Student: The target is the flagellar assembly factor FliW from Desulfitibacter: MILKTLRFGEIDIKEDDILQFPQGLFAFEEHKKYILVPVNDNPFFRWLQCVDEPKISFLLIDPFVIRENYYVELDDSLKEELGISKQEDVVVYTIVTLPEGDFQKSSTNLLAPLVINLSGKKAKQVLLDETRGQVKEPLFPSQDNRKVSGG

The starting minibinder is: QAALDEKLIEIQESLLLRNFSEAFGFEPGMSEAEKRAKIRRFLREYARRGGRSVSTEALTADIREIAR

Tutor: Every structure and binding effect discussed here is computed, not measured.

Student: Does the F42N variant show enhanced predicted affinity over the starting design, our first reference?

Tutor: No, greatly diminished. Phe42, in the binder's second helix, rests against the target's Phe44, and with asparagine there the complex cannot be modelled reliably. A small polar amide is probably a poor replacement for that aromatic contact.

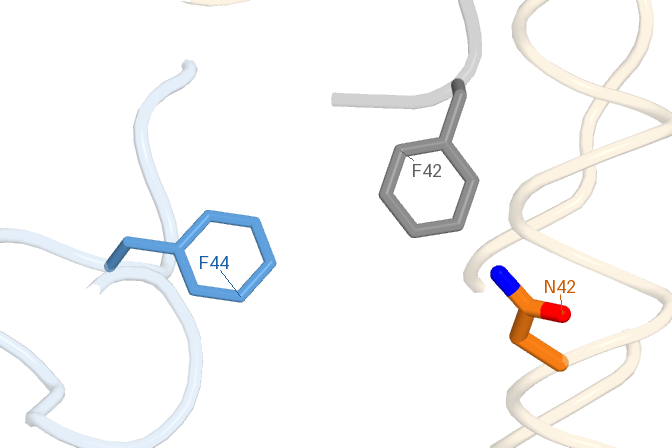
F42N near the target's Phe44, overlaid on the reference pose, with the old side chain gray, the new one orange and target residues blue. These views use one predicted model apiece and draw its polar contacts as dashes; the text counts only contacts that most of the models share.

Student: Describe how the F20Y variant binds compared with the reference.

Tutor: It is predicted to bind about as the reference does. In the binder's first helix, Phe20 touches the target's Val65. Tyrosine instead hydrogen-bonds to the target's Phe64 backbone, while the binder's Thr56 loses its bond to that backbone. The exchange may simply cancel out, and we keep Phe20.

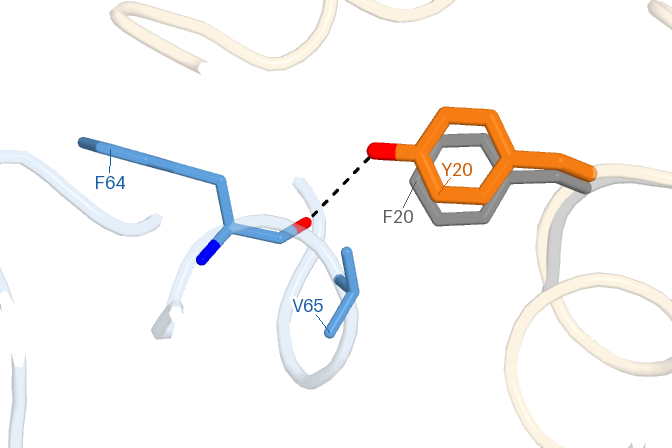
F20Y with the target's Phe64 and Val65.

Student: Suppose T56S were introduced. What would happen to binding?

Tutor: It would be expected to improve. Thr56, in the binder's third helix, hydrogen-bonds to the backbone of the target's Phe64, Arg67 and Glu68. Serine preserves those bonds and also settles against Glu68, perhaps because the hydroxyl fits more snugly without a neighboring methyl. This becomes the reference.

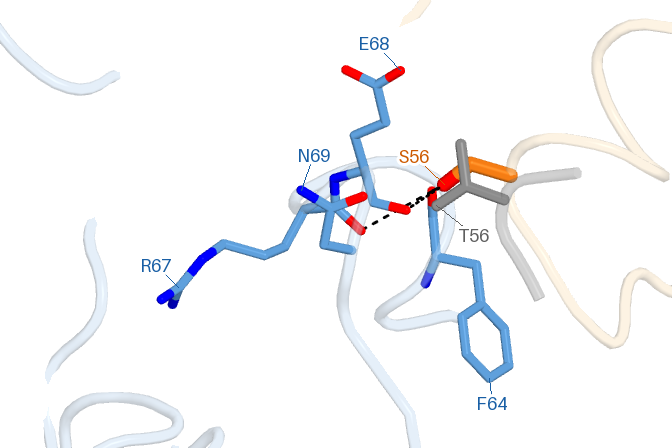
T56S with the target's Phe64, Arg67, Glu68 and Asn69.

Student: Before I put K7Q on the order sheet, does it hurt binding?

Tutor: Yes, predicted binding suffers. In the reference, Lys7 of the binder's first helix has no stable partner on the target. Glutamine reaches the target's Phe103, as the binder's Leu8 now does too. These added contacts don't explain the decline, and Lys7 stays.

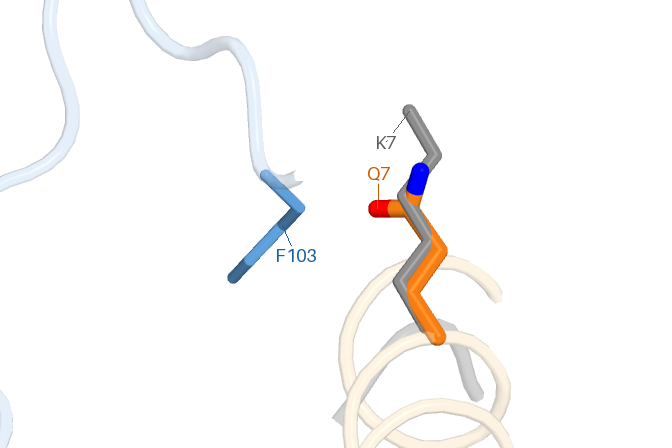
K7Q with the target's Phe103.

Student: Following R52K, how does the binder compare with the reference?

Tutor: It is predicted to bind worse. Arg52, in the loop between the binder's second and third helices, hydrogen-bonds to the target's Glu88 backbone and lies against Val91 and Leu118. Lysine retains everything but Leu118. Both are positive, so arginine's longer reach and broad, flat tip probably matter. We keep it.

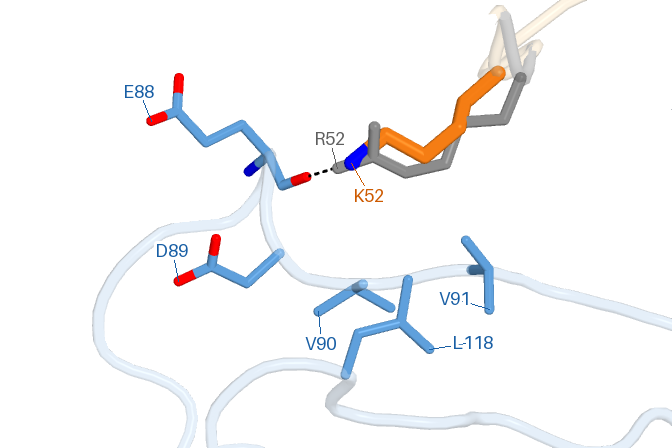
R52K with the target's Glu88, Val91 and Leu118.

Student: Does N19H enhance predicted affinity?

Tutor: No, it diminishes it. Asn19, in the binder's first helix, hydrogen-bonds to the target's Val65 backbone. Histidine only grazes Val65 and Ile66, and the binder's Leu16 loses its hold on Val65. The ring seems unable to reproduce the compact amide's bonding geometry, so Asn19 remains.

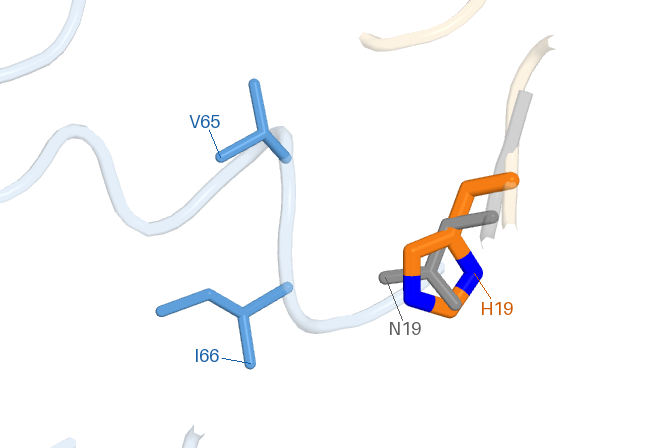
N19H with the target's Val65 and Ile66.

Student: Describe how the K7Q/S14F variant binds.

Tutor: It is predicted to bind more tightly than the reference. Gln7 again meets the target's Phe103. Further along the first helix, Ser14 touched only the target's Phe140, whereas phenylalanine covers Pro141 too, a natural match between nonpolar rings.

Nearby contacts shift: the binder's Asp5, Ile9 and Gln12 take over hydrogen bonding to the target's Asn42 from Leu8, while the binder's Leu8 and Arg44 leave the target's Val39 and Asp41, respectively. Both substitutions enter the reference.

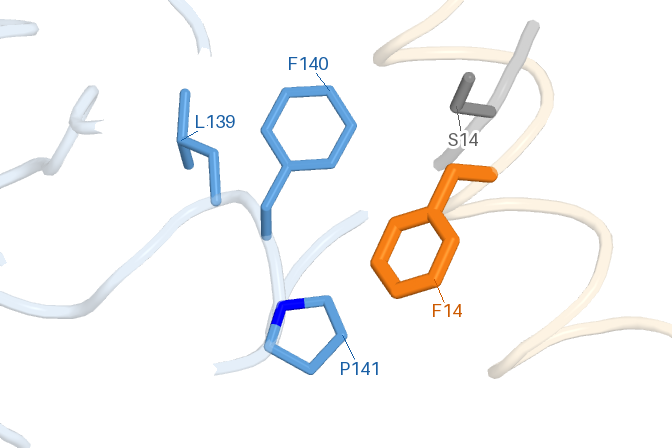
S14F with the target's Leu139, Phe140 and Pro141.

Student: Suppose Q7K restored the lysine. What would happen?

Tutor: Predicted binding would weaken sharply. Lysine still touches the target's Phe103, but the binder's Asp5 and Ile9 lose their backbone hydrogen bonds with the target's Asn42, Leu8 regains its own, and the binder's Ile11 leaves the target's Leu139. Glutamine hurt alongside Ser14 yet helps alongside Phe14, so the pair seems to work together, perhaps by changing how the helix sits. Gln7 stays.

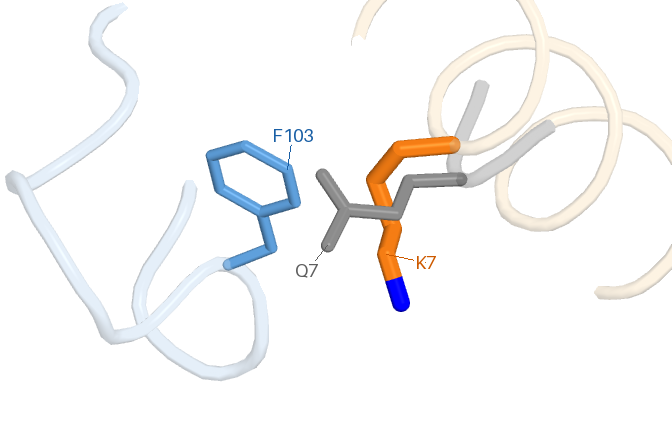
Q7K with the target's Phe103.

Student: Before I order L16Q/F42W, does it hurt binding?

Tutor: Yes, severely, by prediction. The binder's Leu16 lies against the target's Phe44 and Val65, and its Phe42 also meets Phe44. The variant has no dependable modelled placement. Glutamine brings polarity to a greasy patch and tryptophan may crowd it, but we cannot separate their effects. Neither is kept.

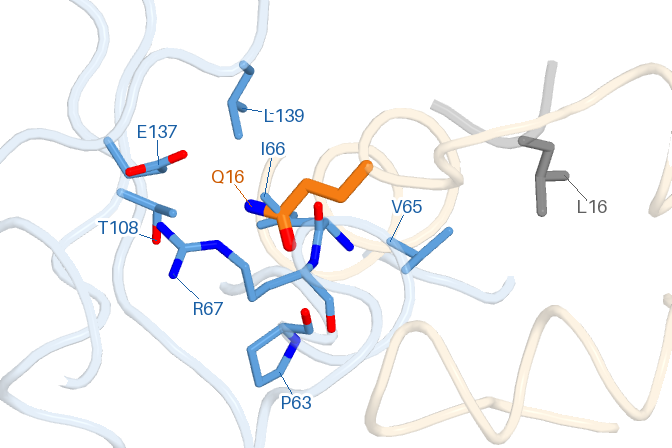
L16Q overlaid on the reference pose, near the target's Pro63, Val65, Ile66 and Leu139.

Student: Following N19Y, how does the binder compare?

Tutor: It is predicted to bind far worse. The binder's Asn19 now hydrogen-bonds to the backbone of the target's Val65 and Ile66, and with tyrosine the binding arrangement becomes uncertain. Together with histidine, this suggests that rings are too bulky for this close approach to the backbone. We keep asparagine.

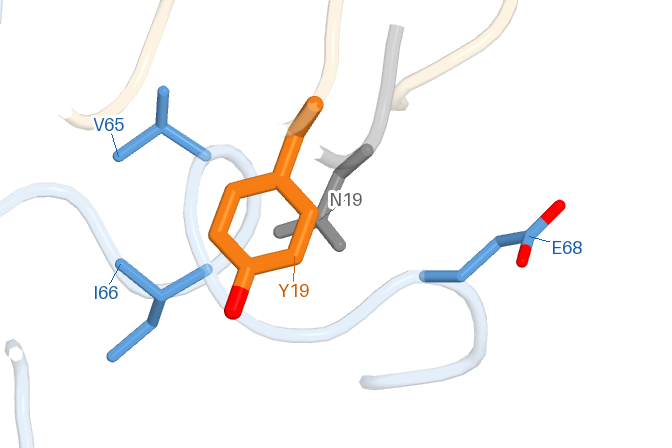
N19Y with the target's Val65, Ile66 and Glu68.

Student: Does Q7E/F14N show enhanced affinity?

Tutor: No, predicted affinity is much diminished. Glutamate touches the target's Phe103 as glutamine did, but Asn14 makes no lasting contact where the binder's Phe14 covered the target's Phe140 and Pro141. The backbone bonds with the target's Asn42 also revert to the binder's Leu8. Lost ring contact, new charge or both could be responsible, and the reference stands.

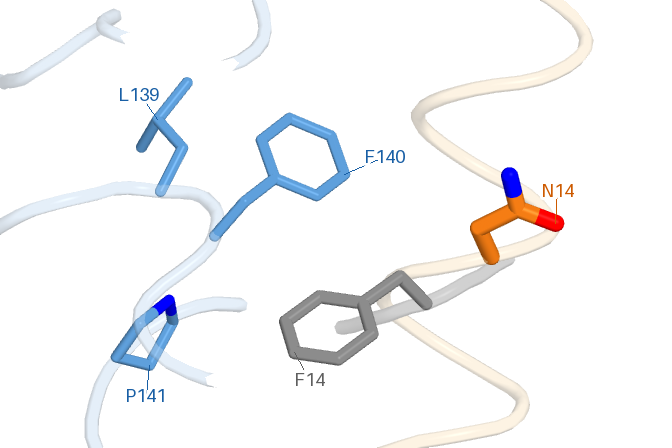
F14N with the target's Leu139, Phe140 and Pro141.

Student: Describe how the R18V/S56P variant binds.

Tutor: Much more weakly, the prediction says, and without a trustworthy position on the target. In the reference, the first helix's Arg18 only brushes the target's Ile66, while the binder's Ser56 hydrogen-bonds to the backbone of the target's Phe64 and Glu68. Proline has neither a hydroxyl nor a backbone NH to donate, and valine is a poor helix former. Either could contribute, and both are dropped.

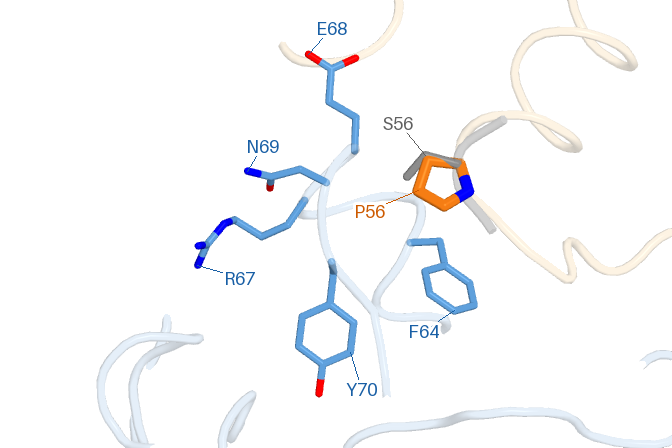
S56P with the target's Phe64, Arg67, Glu68 and Tyr70.

Student: Suppose E10L were introduced. What then?

Tutor: Binding would be expected to weaken greatly. Glu10, in the binder's first helix, just skims the target's Phe103, and leucine finds no steady partner. The binder's Asp5, Ile9 and Gln12 lose their hydrogen bonds with the target's Asn42, although Leu8 gains one and Gln12 bonds to the target's Asp41 backbone. The helix may be shifting, but the contacts don't show why. Glu10 stays.

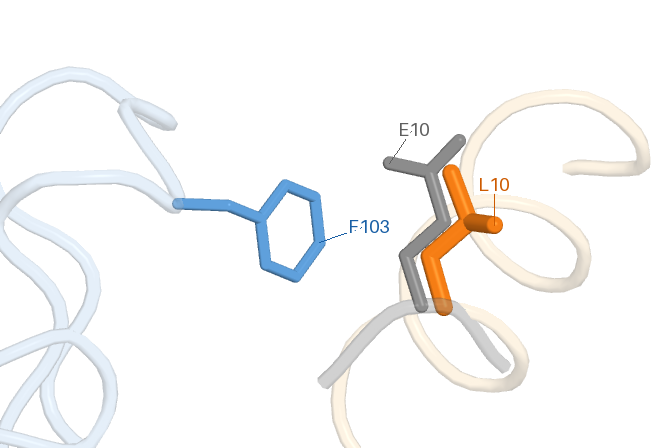
E10L with the target's Phe103.

Student: Before L4F goes on the order sheet, does it hurt?

Tutor: No, it is predicted to help. Leu4, near the start of the binder's first helix, hardly reaches the target's Trp47. Phenylalanine nestles against both Trp47 and Phe103, and the binder's Leu8 also gains contact with Phe103. The larger ring probably fills this aromatic patch better, and it joins the reference.

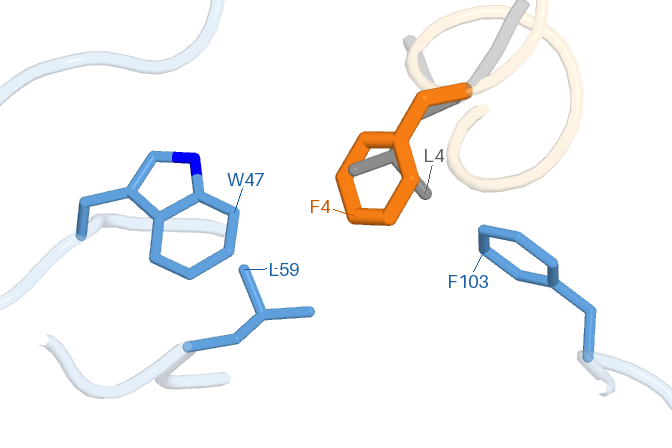
L4F with the target's Trp47, Leu59 and Phe103.

Student: Following T60R, how does the binder compare?

Tutor: It is predicted to bind better. Thr60, in the binder's third helix, has no consistent target contact. Arginine is long and positive, and forms a salt bridge with the target's Glu68, the likely source of the gain. The binder's Arg52 also recovers its hydrogen bond to the target's Glu88 backbone. Arg60 is carried forward.

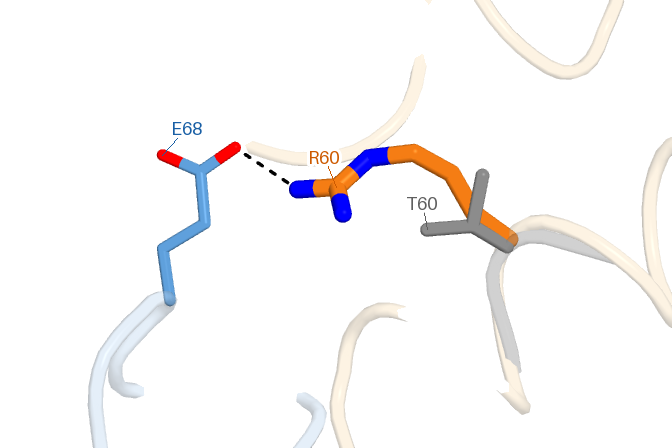
T60R with the target's Glu68.

Student: Does D5N enhance affinity over that reference?

Tutor: No, predicted affinity drops steeply. Asp5, in the binder's first helix, sits against the target's Val39, which asparagine scarcely touches. That small difference hardly explains the drop. The negative charge may matter, though no salt bridge is evident. Asp5 stays.

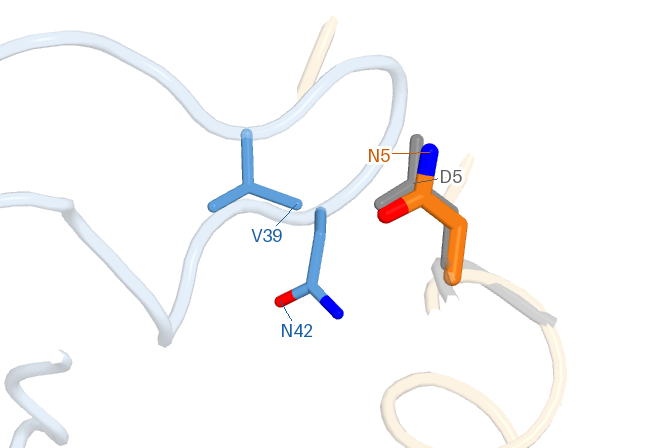
D5N with the target's Val39 and Asn42.

Student: Which design is best overall?

Tutor: The one carrying L4F/K7Q/S14F/T56S/T60R, which has a confidently modelled interface and is predicted to bind far better than the start: QAAFDEQLIEIQEFLLLRNFSEAFGFEPGMSEAEKRAKIRRFLREYARRGGRSVSSEALRADIREIAR

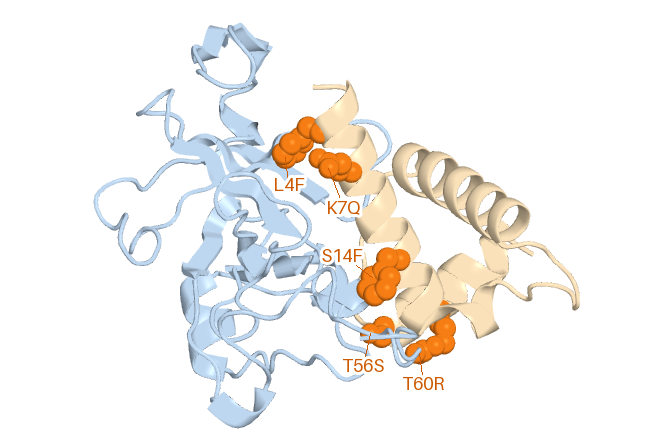
The final complex, with the target pale blue, the binder pale orange and side chains that differ from the start as orange spheres.

Student: What does this target want from a binder?

Tutor: The predictions favor nonpolar coverage of its aromatic patches. The binder's Phe4 meets the target's Trp47, Leu98 and Phe103, its Leu8 and Ile11 cover the target's Phe45 and Phe103, and its Phe14, best paired with Gln7, covers the target's Phe140 and Pro141. The binder's Leu16, Phe42, Leu43, Tyr46 and Leu59 surround the target's Phe44, though several of these were never varied.

Where target backbone is exposed, from Phe64 to Glu68, they favor compact hydrogen-bonding side chains, namely the binder's Asn19 and Ser56. Arginine suits positions needing reach: 52 for the target's Glu88, Val91 and Leu118, and 60 for its Glu68.

On the binder, they argue against rings at 19, a small polar residue at 42, lysine at 52 or at 7 alongside Phe14, and the neutral replacements tried for Asp5 and Glu10, however minor those acids' contacts look.